# Fitting an antibody to a stress-response barrel protein

An arginine flanked by glutamates and aspartates marks this site on a stress-response A/B barrel domain-containing protein from Chytriomycetaceae. The binder is an antibody Fv. All structures and binding outcomes here are computed predictions, not experimental findings.

Target: MVLIHTVAFTQLETATEAQIDAASAALSALAQSIESVEKVYFGRTFTTQRAKGYTHQLVVHLRGKDDLDVYAKHPEHVSVIQNHMVRIFDTANALAMDFEC

Starting design: VH: EVQLQESGPSLVKPSQTLSLTCSVTGDSVTRIRISWIRKFPGNKLEYMGYIRYSGKTRYHPSLKSRISITRDTSKNQHYLQLSSVTTEDTATYYCANTHLDYWGEGTLVTVSA VL: DIVLTQSPATLSVTPGDSVSLSCRASQSVSTALHWYQQKSHESPRLLIKYATKLQSGIPSRFSGSGSGTDFTLSINSVETEDFGMYFCQQDFVFPSTFGGGTKLEIK

Predicted starting complex, target first:
Amino acid sequence: MVLIHTVAFTQLETATEAQIDAASAALSALAQSIESVEKVYFGRTFTTQRAKGYTHQLVVHLRGKDDLDVYAKHPEHVSVIQNHMVRIFDTANALAMDFEC
Amino acid sequence: EVQLQESGPSLVKPSQTLSLTCSVTGDSVTRIRISWIRKFPGNKLEYMGYIRYSGKTRYHPSLKSRISITRDTSKNQHYLQLSSVTTEDTATYYCANTHLDYWGEGTLVTVSA
Amino acid sequence: DIVLTQSPATLSVTPGDSVSLSCRASQSVSTALHWYQQKSHESPRLLIKYATKLQSGIPSRFSGSGSGTDFTLSINSVETEDFGMYFCQQDFVFPSTFGGGTKLEIK
Repeated sequence: MVLIHTVAFTQLETATEAQIDAASAALSALAQSIESVEKVYFGRTFTTQRAKGYTHQLVVHLRGKDDLDVYAKHPEHVSVIQNHMVRIFDTANALAMDFEC
Repeated sequence: EVQLQESGPSLVKPSQTLSLTCSVTGDSVTRIRISWIRKFPGNKLEYMGYIRYSGKTRYHPSLKSRISITRDTSKNQHYLQLSSVTTEDTATYYCANTHLDYWGEGTLVTVSA
Repeated sequence: DIVLTQSPATLSVTPGDSVSLSCRASQSVSTALHWYQQKSHESPRLLIKYATKLQSGIPSRFSGSGSGTDFTLSINSVETEDFGMYFCQQDFVFPSTFGGGTKLEIK
């Protein structure tokens, strides 16, 4: 059983390509620094007509739904949000969806 | 639900390689992490390392030079190898799933000349 | 490595007594602290996940509390099948570590 934790983000107009690349690297590093993280995928959508204005998708595989709270509060996760994501994405309107498989 | 069963020799000579197999069966055996844990005489538990379902591994630093955890996904089998064993490696060896809520029965491995 | 110190090492009780087992971490593990029972000749059994979450099939006389560095497993009215070893485990920081255990034995 794996939790599929999905978040869609809208890139702020002021975000630079370098900032996005740095965020991508920081998100990917969470698989090494947070024990509950199995895999991280992050990328720009190539389909835009049904994307509702979202530009990027994060997909995190967690060990299971019981891990979500510890993951969300983890200092490394909070650090990525504060140092990267809030500067380049509209985090207030981020869309999150979760399911186990 | 997941069932795990360890198998391998119960006696290994010093300097040899200890090799164990964990056979995994049951529901949802894909996308699980398999951990190896051993219990020493005196009831001390040591987390040895794991393999993620992606194939990536992490090993306890004290074992990193001697340990290898691998798998064969087509057989749902996971393997532990521990090289250059000494009598201090005598323990009951367990495999367990992602959250350590399902454990194998354990197998006692004695390292003796 | 995060050291988990369990106390007492041995707890001798009569069935019907209520007990508390302590686990102290050398640094914060948030709520990523889990409790196991191991009886003689058996594999460990997960009782409590994430400090307080009682696992399916575990009797309600078991409960857990704590966060950060100080954690407690409580057994309300010990039954004869409860005697054995109890371990705490953290998986917040790699490598995961176990406490030294508390032996619950009949008085």

Binder residues are marked HC (heavy chain) or LC (light chain), and unmarked residues are the target's. Numbering is sequential along each chain. Each variant is compared with the working design, the best so far.

## Around Arg63 and Asp67

Is HC His99Gln/LC Tyr50Trp/LC Asp91Gln a gain-of-affinity combination? All three original residues contact Arg63, and LC Tyr50 also touches Asp66, Asp67 and Val70.

Result: No, predicted affinity falls sharply. The variant cannot be placed reliably on the target, and no single swap can be blamed.

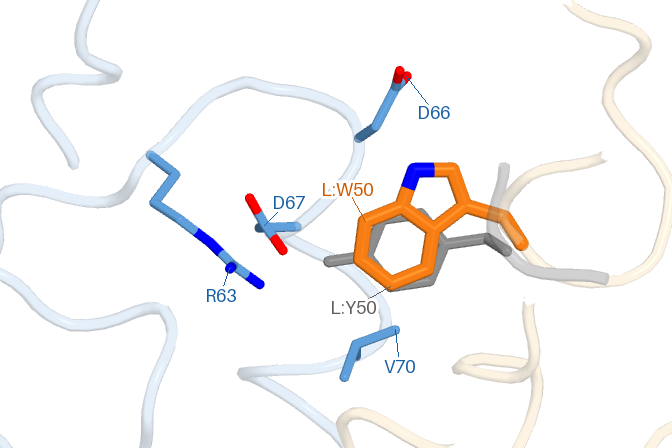
LC Tyr50Trp beside Arg63, Asp66, Asp67 and Val70, with the old side chain gray, the new one orange and target residues blue. In every panel, a dashed line is a polar contact in that particular model; the text counts only contacts that most of the models share.

How does LC Tyr50Arg alone affect the bound state? The tyrosine hydrogen-bonds to Arg63 and Asp67 and lies against Asp66, Asp67 and Val70.

Result: The modelled complex is greatly destabilised, and no dependable pose emerges. Despite the nearby aspartates, a positive charge apparently cannot replace the ring and hydroxyl.

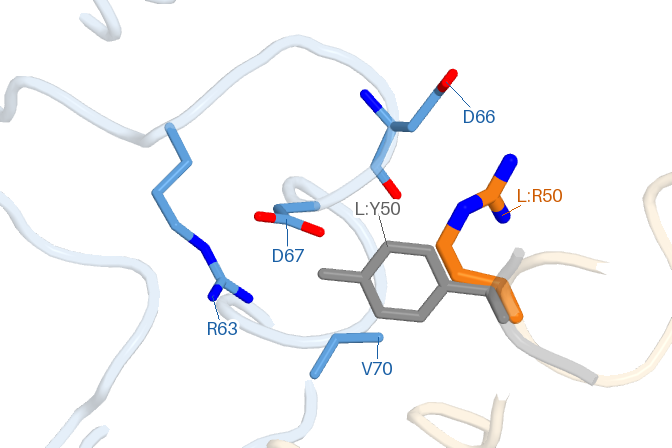
LC Tyr50Arg with Arg63, Asp66, Asp67 and Val70.

## Glu35 and the helix around Val70

Does HC Ser54Leu/LC Asp91Arg/LC Val93Thr weaken or strengthen the grip? The serine touches Lys39, the aspartate forms a salt bridge with Arg63, and the valine has no steady partner.

Result: It greatly strengthens the predicted grip and becomes the working design. The pose shifts: LC Arg91 pairs with Glu35 despite the like charge of Arg63 nearby, LC Thr93 hydrogen-bonds to His74, and HC Leu54 grazes Tyr41 and His61. The new polar contacts plausibly help, though this variant cannot separate them.

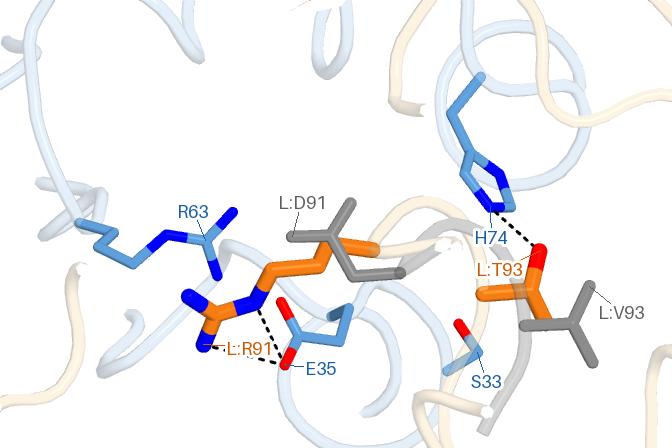
LC Asp91Arg/LC Val93Thr with Ser33, Glu35, Arg63 and His74.

Does HC Arg31Tyr/HC Leu100His/LC Ser30Trp outperform the working design? None of the outgoing residues touches the target consistently.

Result: Yes, it is predicted to bind better, and all three swaps carry forward. LC Trp30 hydrogen-bonds to Asp69 and rests on Val70 and Lys73, while neither new HC residue makes steady contact. Covering the helix with an indole may help, but HC Arg33 also gains a salt bridge to Glu35.

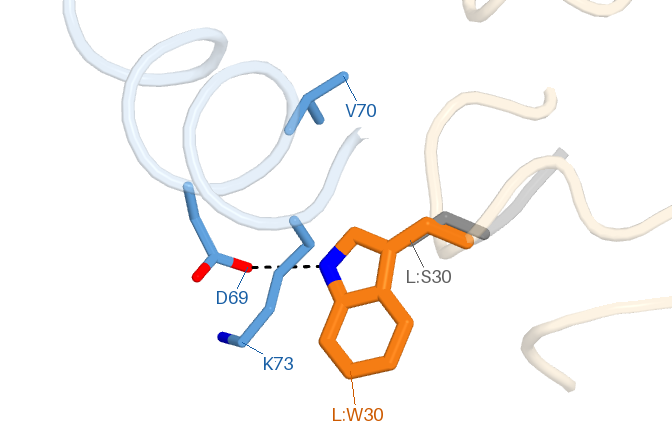
LC Ser30Trp with Asp69, Val70 and Lys73.

## Both chains around Glu35 and Glu38

Should we expect HC Arg52Lys/HC Leu54Ser/LC Arg91Asp to bind less well? HC Arg52 hydrogen-bonds to the Glu38 backbone, HC Leu54 now touches Lys39, and LC Arg91 pairs with Glu35.

Result: Yes, much weaker binding is predicted. HC Lys52 bonds to the Ala31 and Val37 backbones, HC Ser54 only brushes Lys39, and LC Asp91 pairs with Arg63. Glu35 loses its salt bridges to both chains, a likely cost.

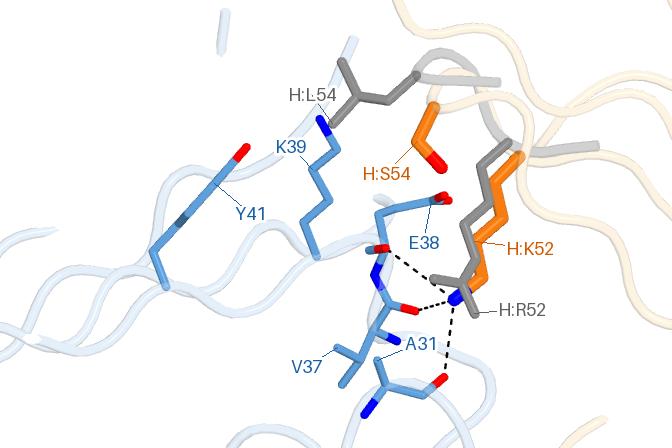
HC Arg52Lys/HC Leu54Ser with Ala31, Val37, Glu38 and Lys39.

What is the verdict on LC Trp30Tyr/LC Arg91Asp/LC Thr93Val? The outgoing residues bond to Asp69, Glu35 and His74, respectively.

Result: Unfavourable; predicted binding drops steeply. LC Tyr30 touches Pro75 instead of Asp69, Val70 and Lys73, LC Asp91 turns to Arg63, and LC Val93 lets go of His74. Any of these changes could contribute.

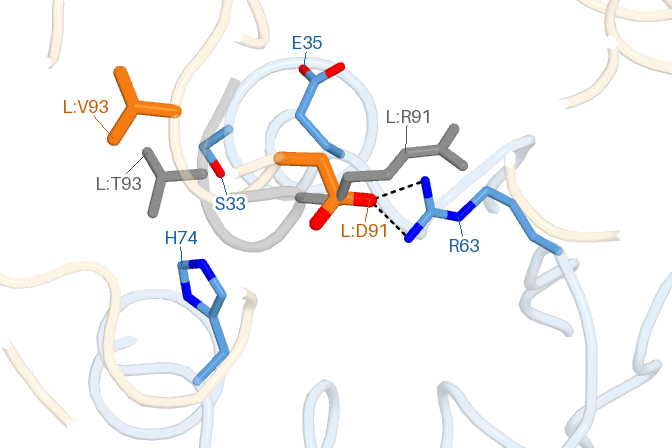
LC Arg91Asp/LC Thr93Val with Ser33, Glu35, Arg63 and His74.

Does HC Arg33Tyr/HC Arg58Lys/LC Lys53Gly raise affinity? HC Arg33 pairs with Glu35 and Glu38, HC Arg58 bonds to the Ala31 and Gln32 backbones, and LC Lys53 pairs with Asp66.

Result: No, computed affinity is far lower. HC Tyr33 hydrogen-bonds to Glu38, HC Lys58 keeps the Ala31 bond, and LC Gly53 has no lasting contact. Removing positive charges that face acidic residues is the probable cause.

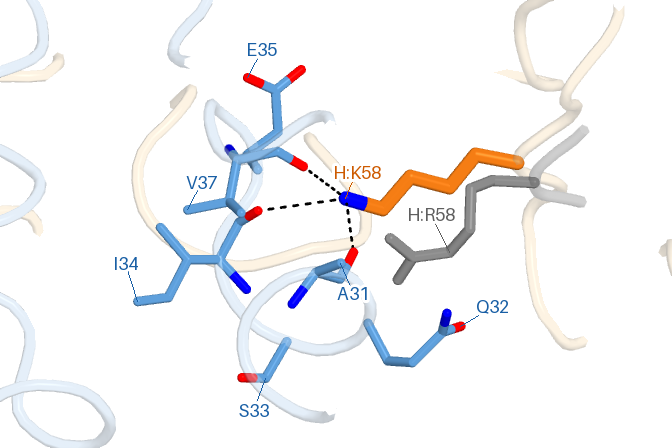
HC Arg58Lys with Ala31, Gln32 and neighbouring target residues.

What does LC Arg91Asp alone do to the bound state? The arginine lies against Glu35 and Arg63, forming a salt bridge with the former.

Result: The modelled complex is strongly destabilised. LC Asp91 pairs with Arg63, but Glu35 loses its salt bridges to both this position and HC Arg33. This isolated swap suggests that satisfying Glu35 is worth more than complementing Arg63.

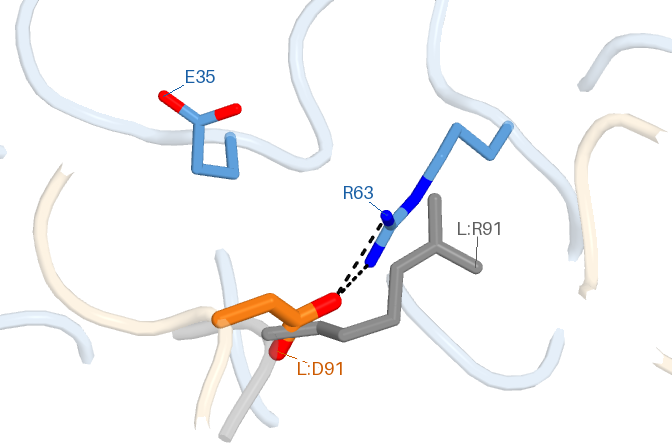
LC Arg91Asp with Glu35 and Arg63.

## From Ala31 to Lys39

Does HC Arg58Asn loosen or tighten the grip? The arginine hydrogen-bonds to the Ala31 and Gln32 backbones and leans on Gln32.

Result: It tightens the predicted grip and joins the working design. HC Asn58 keeps only the Ala31 bond, while HC Tyr31 settles against Met1, Val2 and Cys101. Similar packing appears in variants predicted to be weaker too, so the contacts do not fully explain the gain.

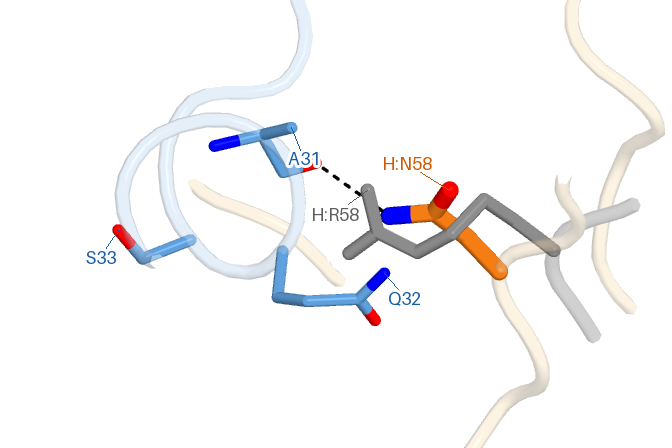
HC Arg58Asn with Ala31, Gln32 and Ser33.

Does HC Tyr53Trp/HC Leu54Ile/LC Phe94Asn beat the working design? The tyrosine touches Val2 and Glu38 and hydrogen-bonds to His61, the leucine meets Lys39, and the phenylalanine sits against Ser33.

Result: No, they are predicted to perform about alike, so the working design stays. HC Trp53 trades the His61 bond for packing, HC Ile54 still meets Lys39, and LC Asn94 adds a bond to the Gln32 backbone. Gains and losses may cancel.

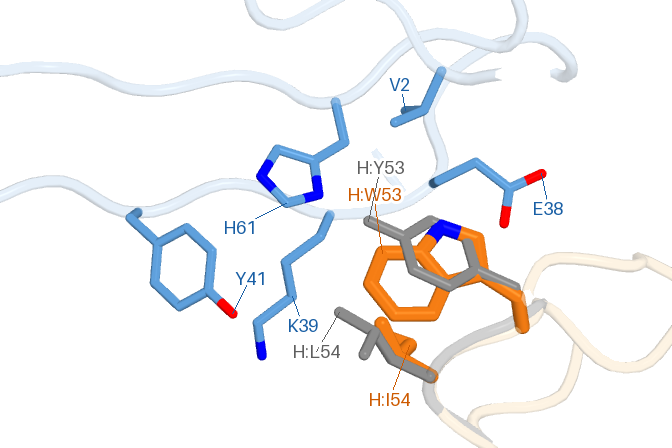
HC Tyr53Trp/HC Leu54Ile with Val2, Glu38, Lys39 and His61.

## The target's termini and acidic patches

Is HC Tyr31His/HC Tyr50Ile/LC Tyr50Asp predicted to bind less well than the working design? HC Tyr31 covers Met1, Val2 and Cys101, HC Tyr50 touches Glu35, and LC Tyr50 contacts Asp66, Asp67 and Val70.

Result: Yes, far weaker binding is predicted. HC His31 bonds to the Met1 backbone, HC Ile50 loses contact, and LC Asp50 sits near Asp66 and Asp67. Charge repulsion probably compounds the loss of aromatic packing.

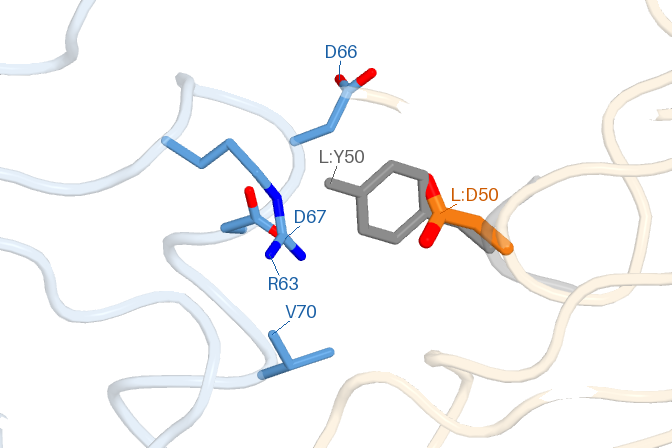
LC Tyr50Asp with Arg63, Asp66, Asp67 and Val70.

How should we judge HC Arg33Gly/HC Leu54Met/HC Thr98Ile? The arginine bridges Glu35 and Glu38, the leucine touches Lys39, and the threonine touches Arg63.

Result: Unfavourably; computed binding falls a long way. HC Ile98 still meets Arg63, but HC Gly33 and HC Met54 hold no steady contacts. The missing salt bridges are the likeliest explanation, though they are not tested alone.

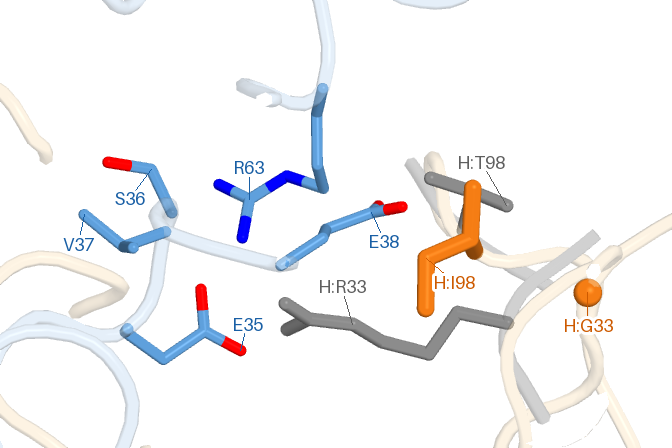
HC Arg33Gly/HC Thr98Ile with Glu35, Glu38 and Arg63.

Is LC Arg91Lys a gain-of-affinity swap? The arginine lies against Glu35 and forms a salt bridge with it.

Result: No, it greatly reduces predicted affinity. Lysine still touches Glu35 and stays near Arg63, but the salt bridge disappears, as does the packing of HC Tyr31. Charge alone seems insufficient, and arginine's reach and broad guanidinium group may be needed.

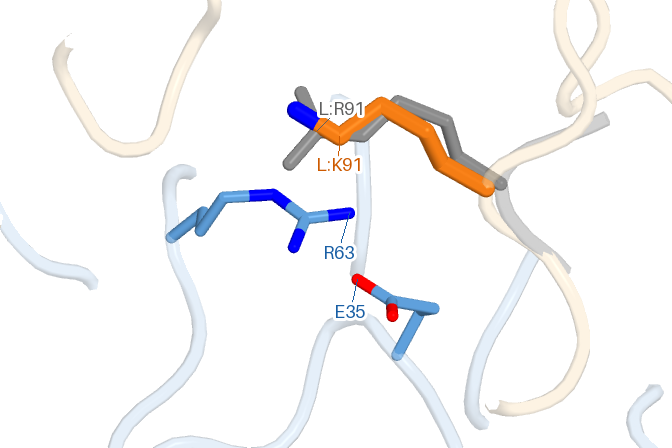
LC Arg91Lys with Glu35 and Arg63.

How does the bound state respond to HC Tyr31Trp/HC Leu54Trp/HC Thr98Ile? The outgoing residues touch the target's termini, Lys39 and Arg63, respectively.

Result: It is predicted to be much less stable. The Lys39 and Arg63 contacts persist, but HC Trp31 finds no steady partner and HC Arg33 loses its bonds to Glu35. The added bulk may disturb how the heavy chain sits.

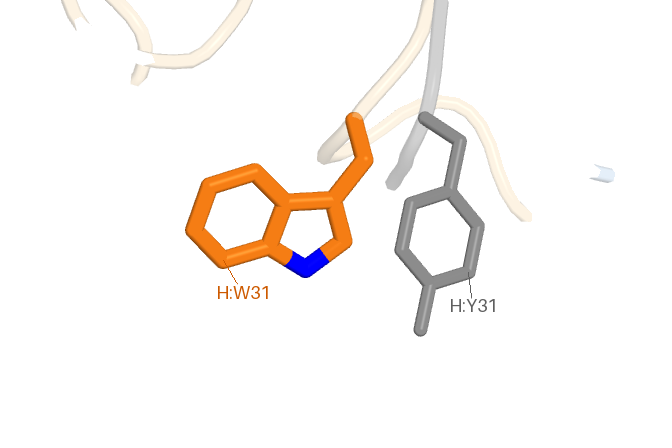
HC Tyr31Trp, with the old binder laid onto the new pose and no target residue close enough to draw.

Does LC Trp30Arg/LC Ala32Met/LC Arg91Asn weaken or strengthen the hold? The tryptophan covers Asp69, Val70 and Lys73, the alanine touches Val70, and the arginine pairs with Glu35.

Result: It severely weakens the predicted hold, leaving no trustworthy pose to inspect. Lost packing, crowding at Val70 and a missing salt bridge are all possible reasons.

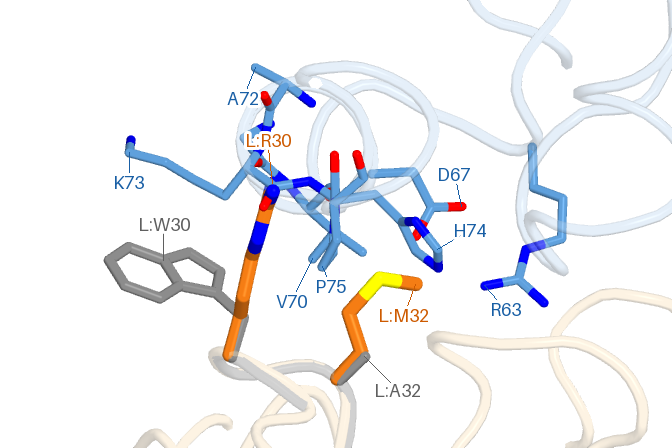
LC Trp30Arg/LC Ala32Met laid onto the earlier design's pose, with Asp69, Val70, Lys73 and neighbouring target residues.

## What this target wants

The best design overall carries HC Arg31Tyr/Ser54Leu/Arg58Asn/Leu100His and LC Ser30Trp/Asp91Arg/Val93Thr. It is predicted to bind far better than the start, with a confidently modelled interface.

Final design: VH: EVQLQESGPSLVKPSQTLSLTCSVTGDSVTYIRISWIRKFPGNKLEYMGYIRYLGKTNYHPSLKSRISITRDTSKNQHYLQLSSVTTEDTATYYCANTHHDYWGEGTLVTVSA VL: DIVLTQSPATLSVTPGDSVSLSCRASQSVWTALHWYQQKSHESPRLLIKYATKLQSGIPSRFSGSGSGTDFTLSINSVETEDFGMYFCQQRFTFPSTFGGGTKLEIK

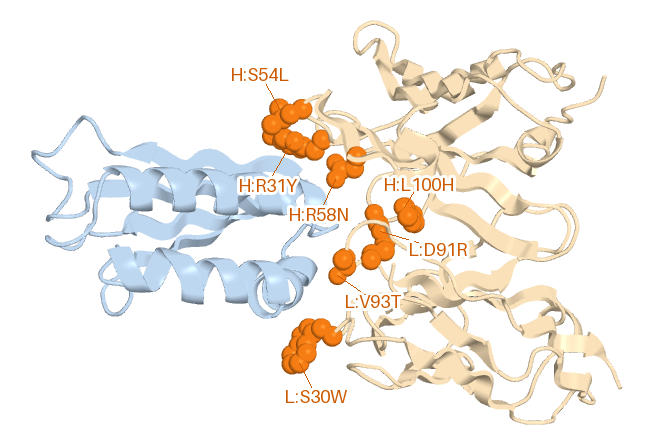
The final complex, with the target pale blue, the binder pale orange and side chains that differ from the start as orange spheres.

The predictions favour arginines facing the glutamates. The clearest case is LC Arg91 at Glu35, where neither aspartate nor lysine substitutes. HC Arg33 spans Glu35 and Glu38, though its support comes from combined swaps. Both tolerate having Arg63 nearby.

Around them, the predictions favour aromatics that can also hydrogen-bond: LC Tyr50 at Asp67 and, less certainly, LC Trp30 at Asp69. Asparagine is preferred to arginine at HC position 58. HC Tyr31 on the termini, LC Lys53 at Asp66 and LC Thr93 at His74 look useful, but none is tested alone.

They argue against putting a charged residue at LC position 50, or giving up Glu35 to pair with Arg63, however attractive that salt bridge looks.